# Tuning a minibinder against a cyanobacterial DUF433 protein

The binder covers a long surface of its target, a DUF433 domain-containing protein from Cyanophyceae. That surface runs from basic loops near the N-terminus and their neighbouring helices to a helical C-terminal stretch that mixes leucines with charged residues.

Target sequence: MQLVSREHIAIASDVRSGKPCIVGTRMAVEDVAVMNLKLGYSLVEISGKYDLSLASVYAAMAYYFDRRDEIDHRIAEEDELVEVLKQNHPSRLQEKLRQLRNE

Starting minibinder, 63 residues: MEELEFLDVEEIRKLGLVLDNVRFIEEDGNRIAILADNGKLFAVPIESDSPEDEEIIRDLSFQ

All structures and outcomes here are computed rather than measured, with each effect found by comparing predicted interfaces. Swaps are always in the binder and are made on the working design, the best one so far.

## 1. Asn21Met and Ser61Arg

For Asn21Met with Ser61Arg, the predicted result is a gain in binding over the starting design. On strand 2, Met21 trades a hydrogen bond to target Glu78 for packing against Glu78 and Leu81. In helix 2, Arg61 keeps the backbone hydrogen bond to target Arg26, adds a salt bridge to Asp31 and lies against Arg16 despite their like charges. The salt bridge, the added packing or both may account for the gain. This becomes the working design.

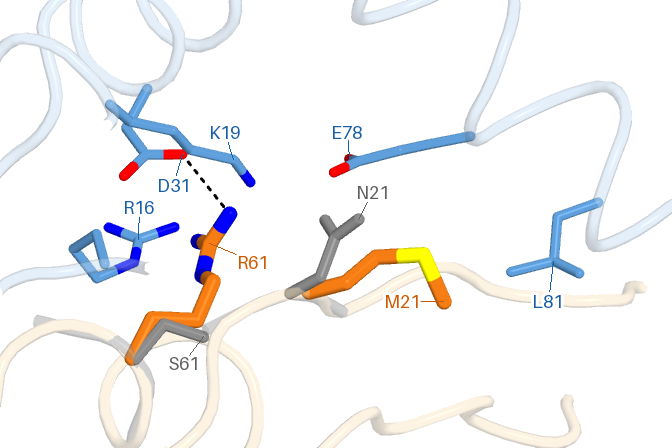
Ser61Arg and Asn21Met, with old side chains gray, new ones orange, and target Arg16, Lys19, Asp31, Glu78 and Leu81 blue. Throughout, dashed lines are the polar contacts of just the one model drawn; some don't hold up in repeat predictions, and the text doesn't count them.

## 2. Phe6Met and Asn30Gly

When Phe6Met and Asn30Gly are introduced, predicted binding improves. Met6 on strand 1 meets target Arg92, Leu93 and Lys96, as phenylalanine does. Gly30 on strand 3 gives up contact with target Leu100 and only grazes Leu97. Elsewhere, binder Asp20 gains a salt bridge to target Arg26. Flexible methionine may fit the helix more easily, but the local contacts offer no clear explanation. Both swaps carry forward.

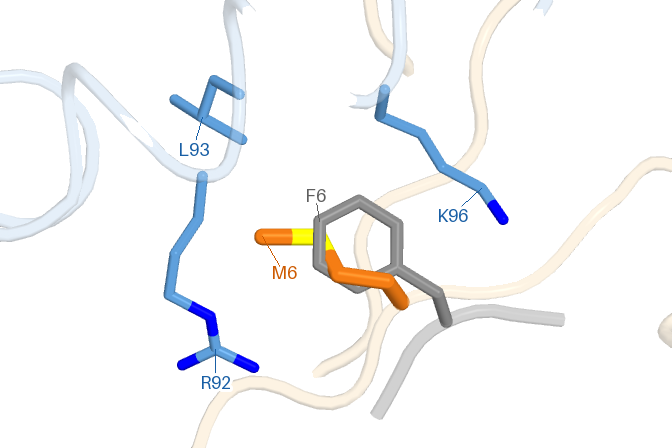
Phe6Met beside target Arg92, Leu93 and Lys96.

## 3. Glu26Tyr, Gly30Leu, Arg31Ile and Ala43Phe

Relative to the working design, Glu26Tyr, Gly30Leu, Arg31Ile and Ala43Phe are predicted to strongly disfavor complex formation. Among these strand residues, Ile31 and Phe43 settle against target Leu93, and Ile31 also against Leu97, while Tyr26 and Leu30 find no lasting partner. The binder loses contacts from Met6 to target Arg92, Asp20 to Arg26 and Arg23 to Glu78, so the added bulk may shift its seating. The swaps are dropped.

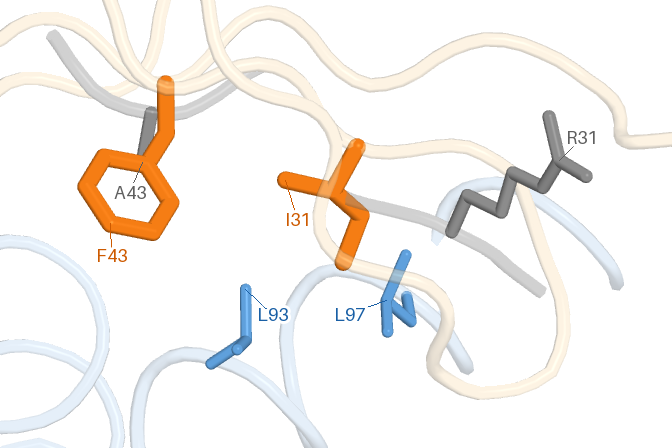
Ala43Phe and Arg31Ile with target Leu93 and Leu97.

## 4. Met21Asn, Glu47Ser, Arg61Leu and Phe62Leu

The computed effect of Met21Asn, Glu47Ser, Arg61Leu and Phe62Leu is reduced target engagement. Leu61 still rests on target Arg16 but cannot form a salt bridge with Asp31. Asn21 returns to hydrogen bonding with target Glu78, loop residue Ser47 leaves target Leu100, and Leu62 keeps phenylalanine's partners. Binder Asp20 also loses contacts with target Arg16, Lys19 and Arg26, which suggests a weakened polar network. The working design stands.

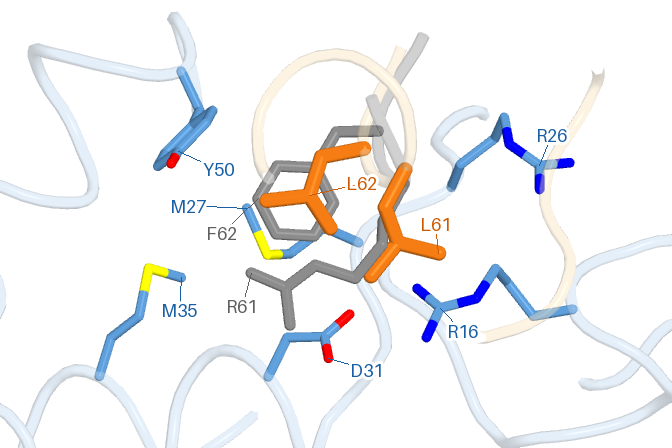
Phe62Leu and Arg61Leu among target Arg16, Arg26, Met27, Asp31 and Tyr50.

## 5. Asp20Gly and Ile34Val

With Asp20Gly and Ile34Val, predicted recognition of the target is far poorer. The variant cannot be placed reliably, so only the old contacts offer clues. Binder Asp20 on strand 2 hydrogen bonds to target Ser17, pairs with Arg26, and holds Arg16 and Lys19 through backbone hydrogen bonds. Glycine removes the carboxylate and may loosen that backbone, while valine on strand 3 may fall short of target Val82, which Ile34 reaches. Neither swap is kept.

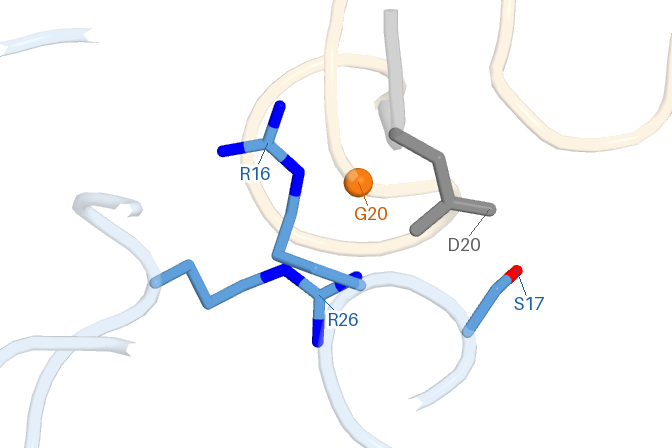
Asp20Gly next to target Arg16, Ser17 and Arg26.

## 6. Glu26Val and Glu55Asp

The design with Glu26Val and Glu55Asp is expected to bind far more weakly. Its position on the target is uncertain. In the working design, Glu55 on helix 2 forms a salt bridge with target Lys49, and Glu26 on strand 2 only brushes target Lys86. Aspartate keeps the charge but may lack the reach, though that hardly explains so large a loss. Both swaps are discarded.

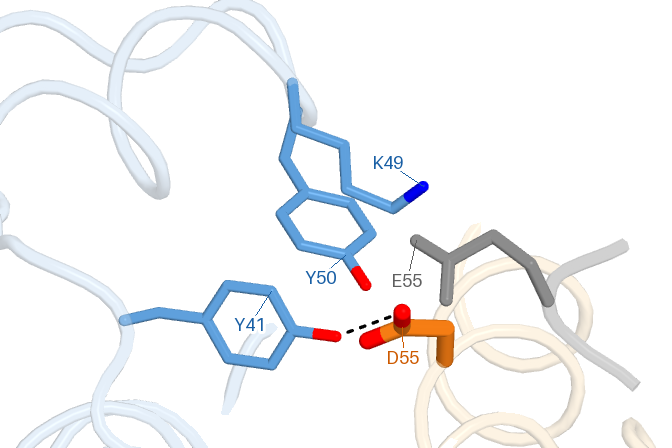
Glu55Asp near target Tyr41, Lys49 and Tyr50.

## 7. Leu4Thr, Asp20Glu, Ile46Met and Glu47Val

For Leu4Thr, Asp20Glu, Ile46Met and Glu47Val, the result is a large loss in predicted binding. No dependable complex emerges. In the working design's loops, Leu4 lies against target His89 and Glu47 against target Leu100, which Ile46 only skims. Threonine offers less nonpolar surface, and Glu20 may be too long for the site at target Ser17 and Arg26. The working design is unchanged.

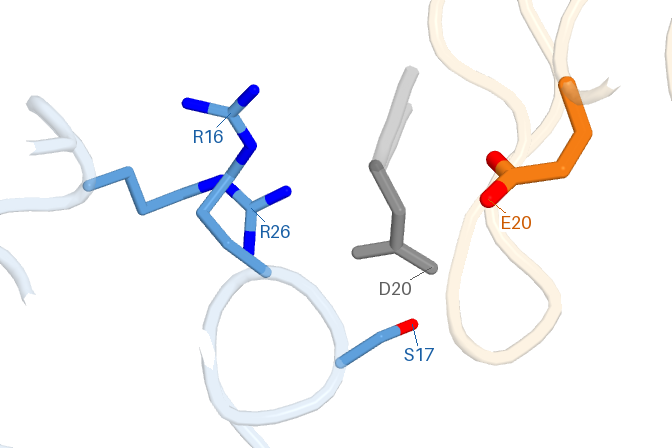
Asp20Glu laid onto the earlier design's pose, with target Arg16, Ser17 and Arg26.

## 8. Glu27Asp and Phe62Glu

When Glu27Asp and Phe62Glu enter the working design, modelled binding declines sharply. The variant's placement is unresolved. Binder Phe62 sits against target Met27, Asp31 and Tyr50, so glutamate would replace aromatic packing with a negative charge beside another acid. Shortening Glu27 on strand 2 may also strain its salt bridge to target Lys86 and hydrogen bond to Gln94. Neither swap carries forward.

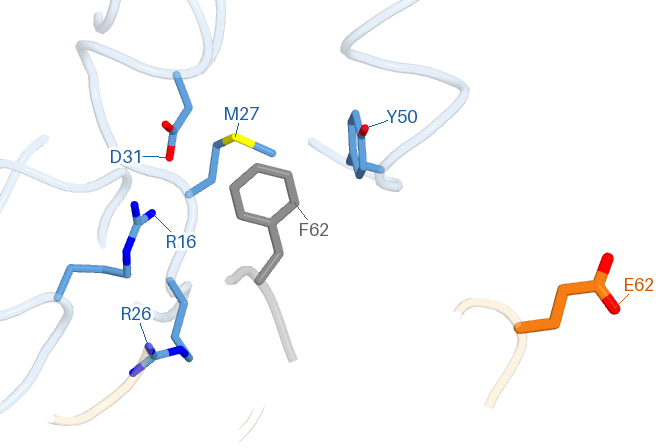
Phe62Glu overlaid on the earlier pose, among target Arg26, Met27, Asp31 and Tyr50.

## 9. Asp20Asn, Ile32Thr, Asp37Glu and Phe62Leu

Together, Asp20Asn, Ile32Thr, Asp37Glu and Phe62Leu seem to strongly disfavor the predicted complex. Asn20 still hydrogen bonds to target Ser17 and Lys19, but loses Arg16 and, being neutral, the Arg26 salt bridge. On strand 3, Thr32 loses isoleucine's packing against target Leu93 and Leu97, and position 37 remains without a steady partner. Leu62 keeps target Met27 and Tyr50 but not Asp31. These losses probably outweigh new contacts from binder Glu55, Arg61 and Gln63. The design is set aside.

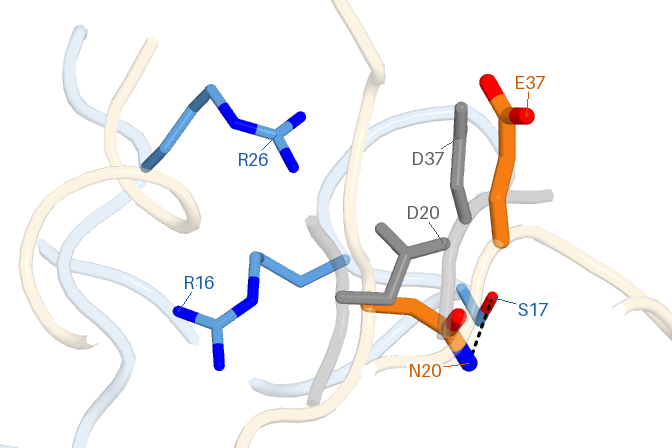
Asp20Asn and Asp37Glu, shown with target Arg16, Ser17 and Arg26.

## 10. Val18Ile and Arg61Ser

Val18Ile and Arg61Ser reduce predicted engagement relative to the working design. Loop position 18 makes only glancing contact with target Arg26 either way. Ser61 loses arginine's salt bridge to target Asp31, its packing against Arg16 and its backbone bond to Arg26, and binder Asp20 loses a backbone bond to target Arg16. Position 61 is thus the likelier cause. Both swaps are dropped.

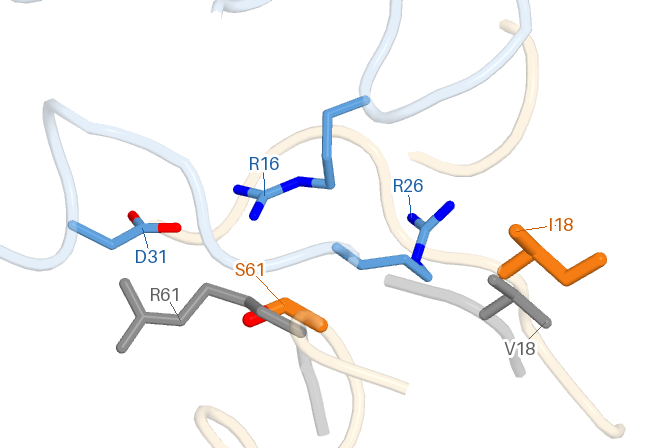
Arg61Ser and Val18Ile with target Arg16, Arg26 and Asp31.

## 11. Ile32Phe and Leu41Asn

In the Ile32Phe and Leu41Asn variant, predicted recognition of the target is better. Phe32 keeps target Leu93 and Leu97 and adds Lys96, plausibly because a broad ring covers more of this helix face. Asn41 on strand 4 still touches target Leu85. Binder Asp20 moves its charge pairing from target Arg26 to Arg16 and Lys19, coming near the like-charged Glu78, while binder Arg23 and Ile25 lose some packing. This becomes the working design.

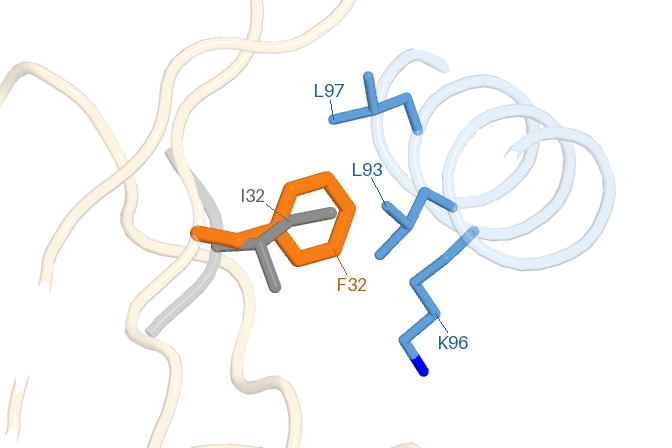
Ile32Phe beside target Leu93, Lys96 and Leu97.

## 12. Phe32Arg, Asp59Glu, Arg61Lys and Phe62Val

A binder carrying Phe32Arg, Asp59Glu, Arg61Lys and Phe62Val is predicted to bind far more weakly. It has no trustworthy docked position. Arg32 would put a charge against target Leu93 and Leu97, and Val62 removes the ring that meets target Met27 and Tyr50. Glu59 and Lys61 preserve charge but may alter the geometry of the bonds to target Tyr50 and Asp31, respectively. None is retained.

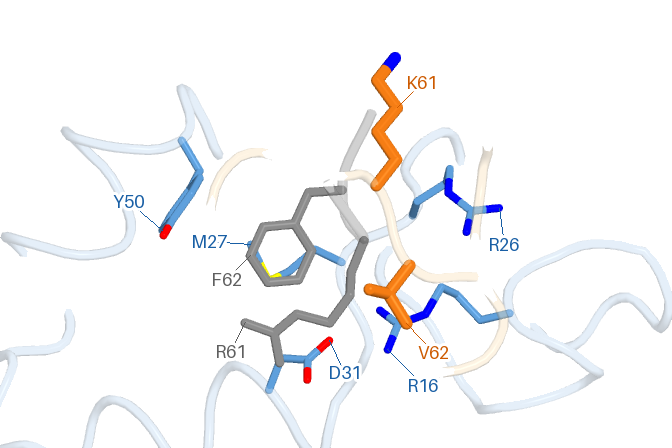
Phe62Val and Arg61Lys laid onto the earlier pose, with target Arg16, Met27, Asp31 and Tyr50.

## 13. Glu2Ser and Ser48Glu

For Glu2Ser with Ser48Glu, computed binding shows a large loss. The complex is too uncertain to read. Both positions lie in loops: in the working design, Glu2 rests on target Val84 and Leu85 and makes a backbone bond to His89, while Ser48 has no lasting contact. Serine may give up that packing, but the contacts do not explain a drop this large. The working design stays.

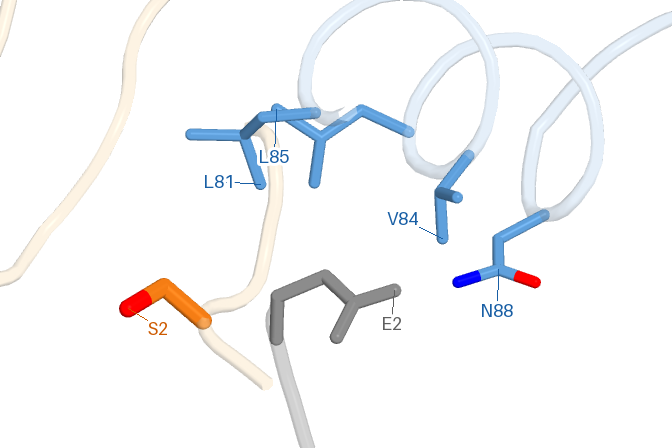
Glu2Ser near target Leu81, Val84, Leu85 and Asn88.

## 14. Arg23Ser, Glu27Lys, Gly29Asp and Arg61Gln

When Arg23Ser, Glu27Lys, Gly29Asp and Arg61Gln are introduced, predicted binding falls steeply. No convincing arrangement is found. The working design has salt bridges from Arg23 to target Glu78 and Asp79, from Glu27 to target Lys86, and from Arg61 to target Asp31. Removing or reversing these charges together probably spoils the electrostatic match. Loop residue Gly29 has only a faint contact with target Arg101 to lose. The swaps are discarded.

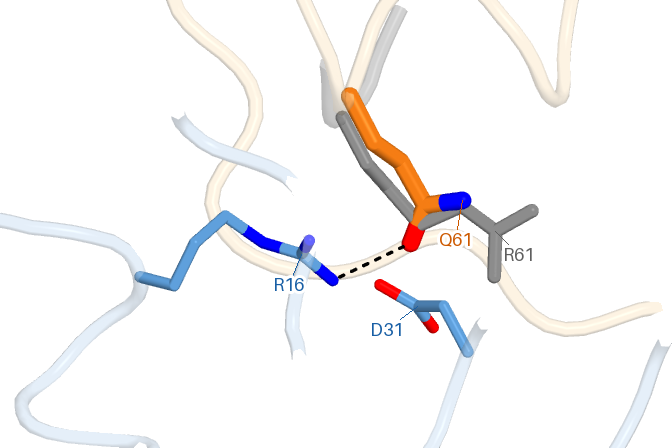
Arg61Gln with target Arg16 and Asp31.

## 15. Glu2Thr, Phe32Val, Ile34Phe and Phe62Tyr

Relative to the working design, Glu2Thr, Phe32Val, Ile34Phe and Phe62Tyr are expected to greatly disfavor complex formation. With no reliable structure, any explanation is tentative. Thr2 and Val32 shrink side chains that lie along the target's C-terminal helices, Phe34 may crowd target Val82, and Tyr62 adds a hydroxyl near target Met27, Asp31 and Tyr50. Nothing carries forward.

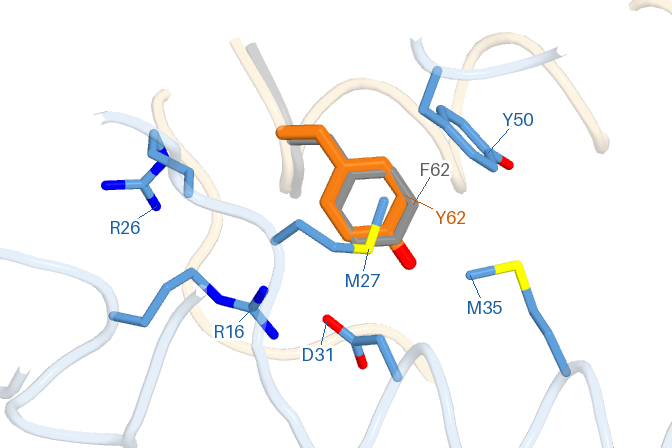
Phe62Tyr superposed on the earlier pose, among target Met27, Asp31, Met35 and Tyr50.

## 16. Leu4Ile and Phe62Leu

The modelled effect of Leu4Ile and Phe62Leu is greatly reduced engagement. The binder's location becomes uncertain, although both swaps preserve hydrophobicity. Isoleucine branches nearer the backbone and may fit target Leu85 and His89 less well. Leu62 can reach target Met27 and Tyr50, as designs 4 and 9 show, but may fill the site less fully than a ring. Neither swap is kept.

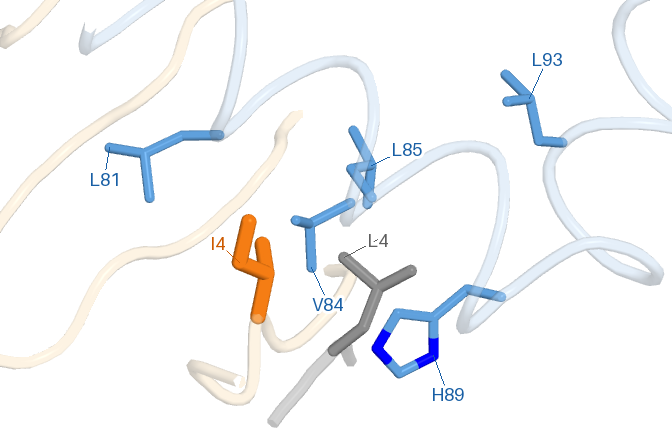
Leu4Ile beside target Leu81, Val84, Leu85, His89 and Leu93.

## 17. Glu2Ser, Lys14Glu, Ala36Val and Asp37Ala

With Glu2Ser, Lys14Glu, Ala36Val and Asp37Ala, predicted recognition is better. Ser2 loses the packing against target Val84 and Leu85 but keeps the backbone bond to His89, which suggests that the loss in design 13 stems from Ser48Glu or that particular pairing. Val36 on strand 3 grazes target Leu81, while Ala37 and Glu14, on helix 1, make no steady contact.

Binder Asp20 trades its salt bridges with target Arg16 and Lys19 for one with Arg26, gains hydrogen bonds to Ser17 and the Arg16 backbone, and moves clear of Glu78. The benefit may therefore be indirect. All four swaps are kept.

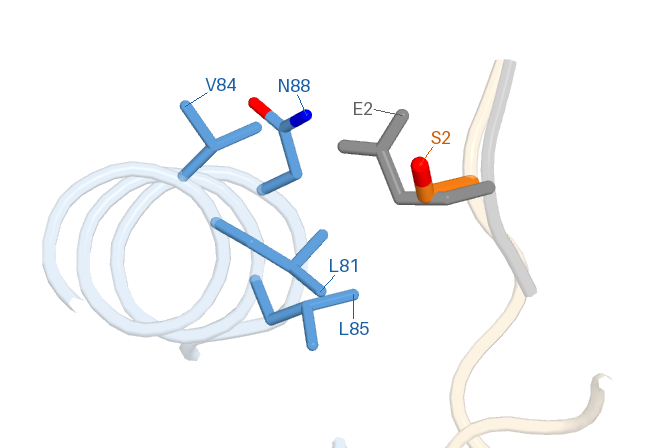
Glu2Ser shown with target Leu81, Val84, Leu85 and Asn88.

## The final design

Design 17 is the best overall, with a confidently modelled interface and far better predicted binding than the start. It carries Glu2Ser, Phe6Met, Lys14Glu, Asn21Met, Asn30Gly, Ile32Phe, Ala36Val, Asp37Ala, Leu41Asn and Ser61Arg.

Final sequence: MSELEMLDVEEIRELGLVLDMVRFIEEDGGRFAILVANGKNFAVPIESDSPEDEEIIRDLRFQ

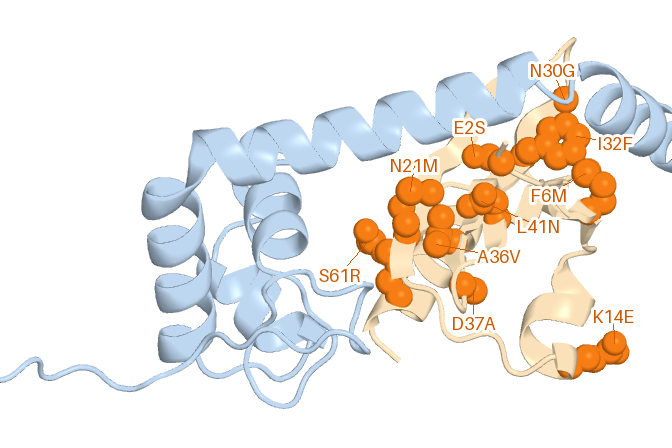
The final complex, with the target pale blue, the binder pale orange and side chains that differ from the start as orange spheres.

## What this target wants from a binder

Every design combines swaps, so preferences at single positions are inferences. Around the target's basic loops, the predictions favor aspartate at binder position 20, where a short acid can engage target Ser17 and Arg26. Nearby they favor arginine at 61 to pair with target Asp31, and phenylalanine at 62 against target Met27 and Tyr50. Binder Glu55 and Asp59 extend this patch to target Lys49 and Tyr50.

Along the C-terminal helices, the predictions favor well-fitted nonpolar side chains: Leu4 against target Leu85 and His89, Met6 and Phe32 around target Leu93 and Lys96, and Met21 and Ile34 by target Val82. Binder Arg23 supplies a positive charge for target Glu78 and Asp79.

They disfavor every tested design that replaces binder Asp20 or Phe62, even conservatively, as well as those that put a smaller or charged residue at 32, strip several salt bridges at once, or crowd the strands with several new hydrophobic side chains.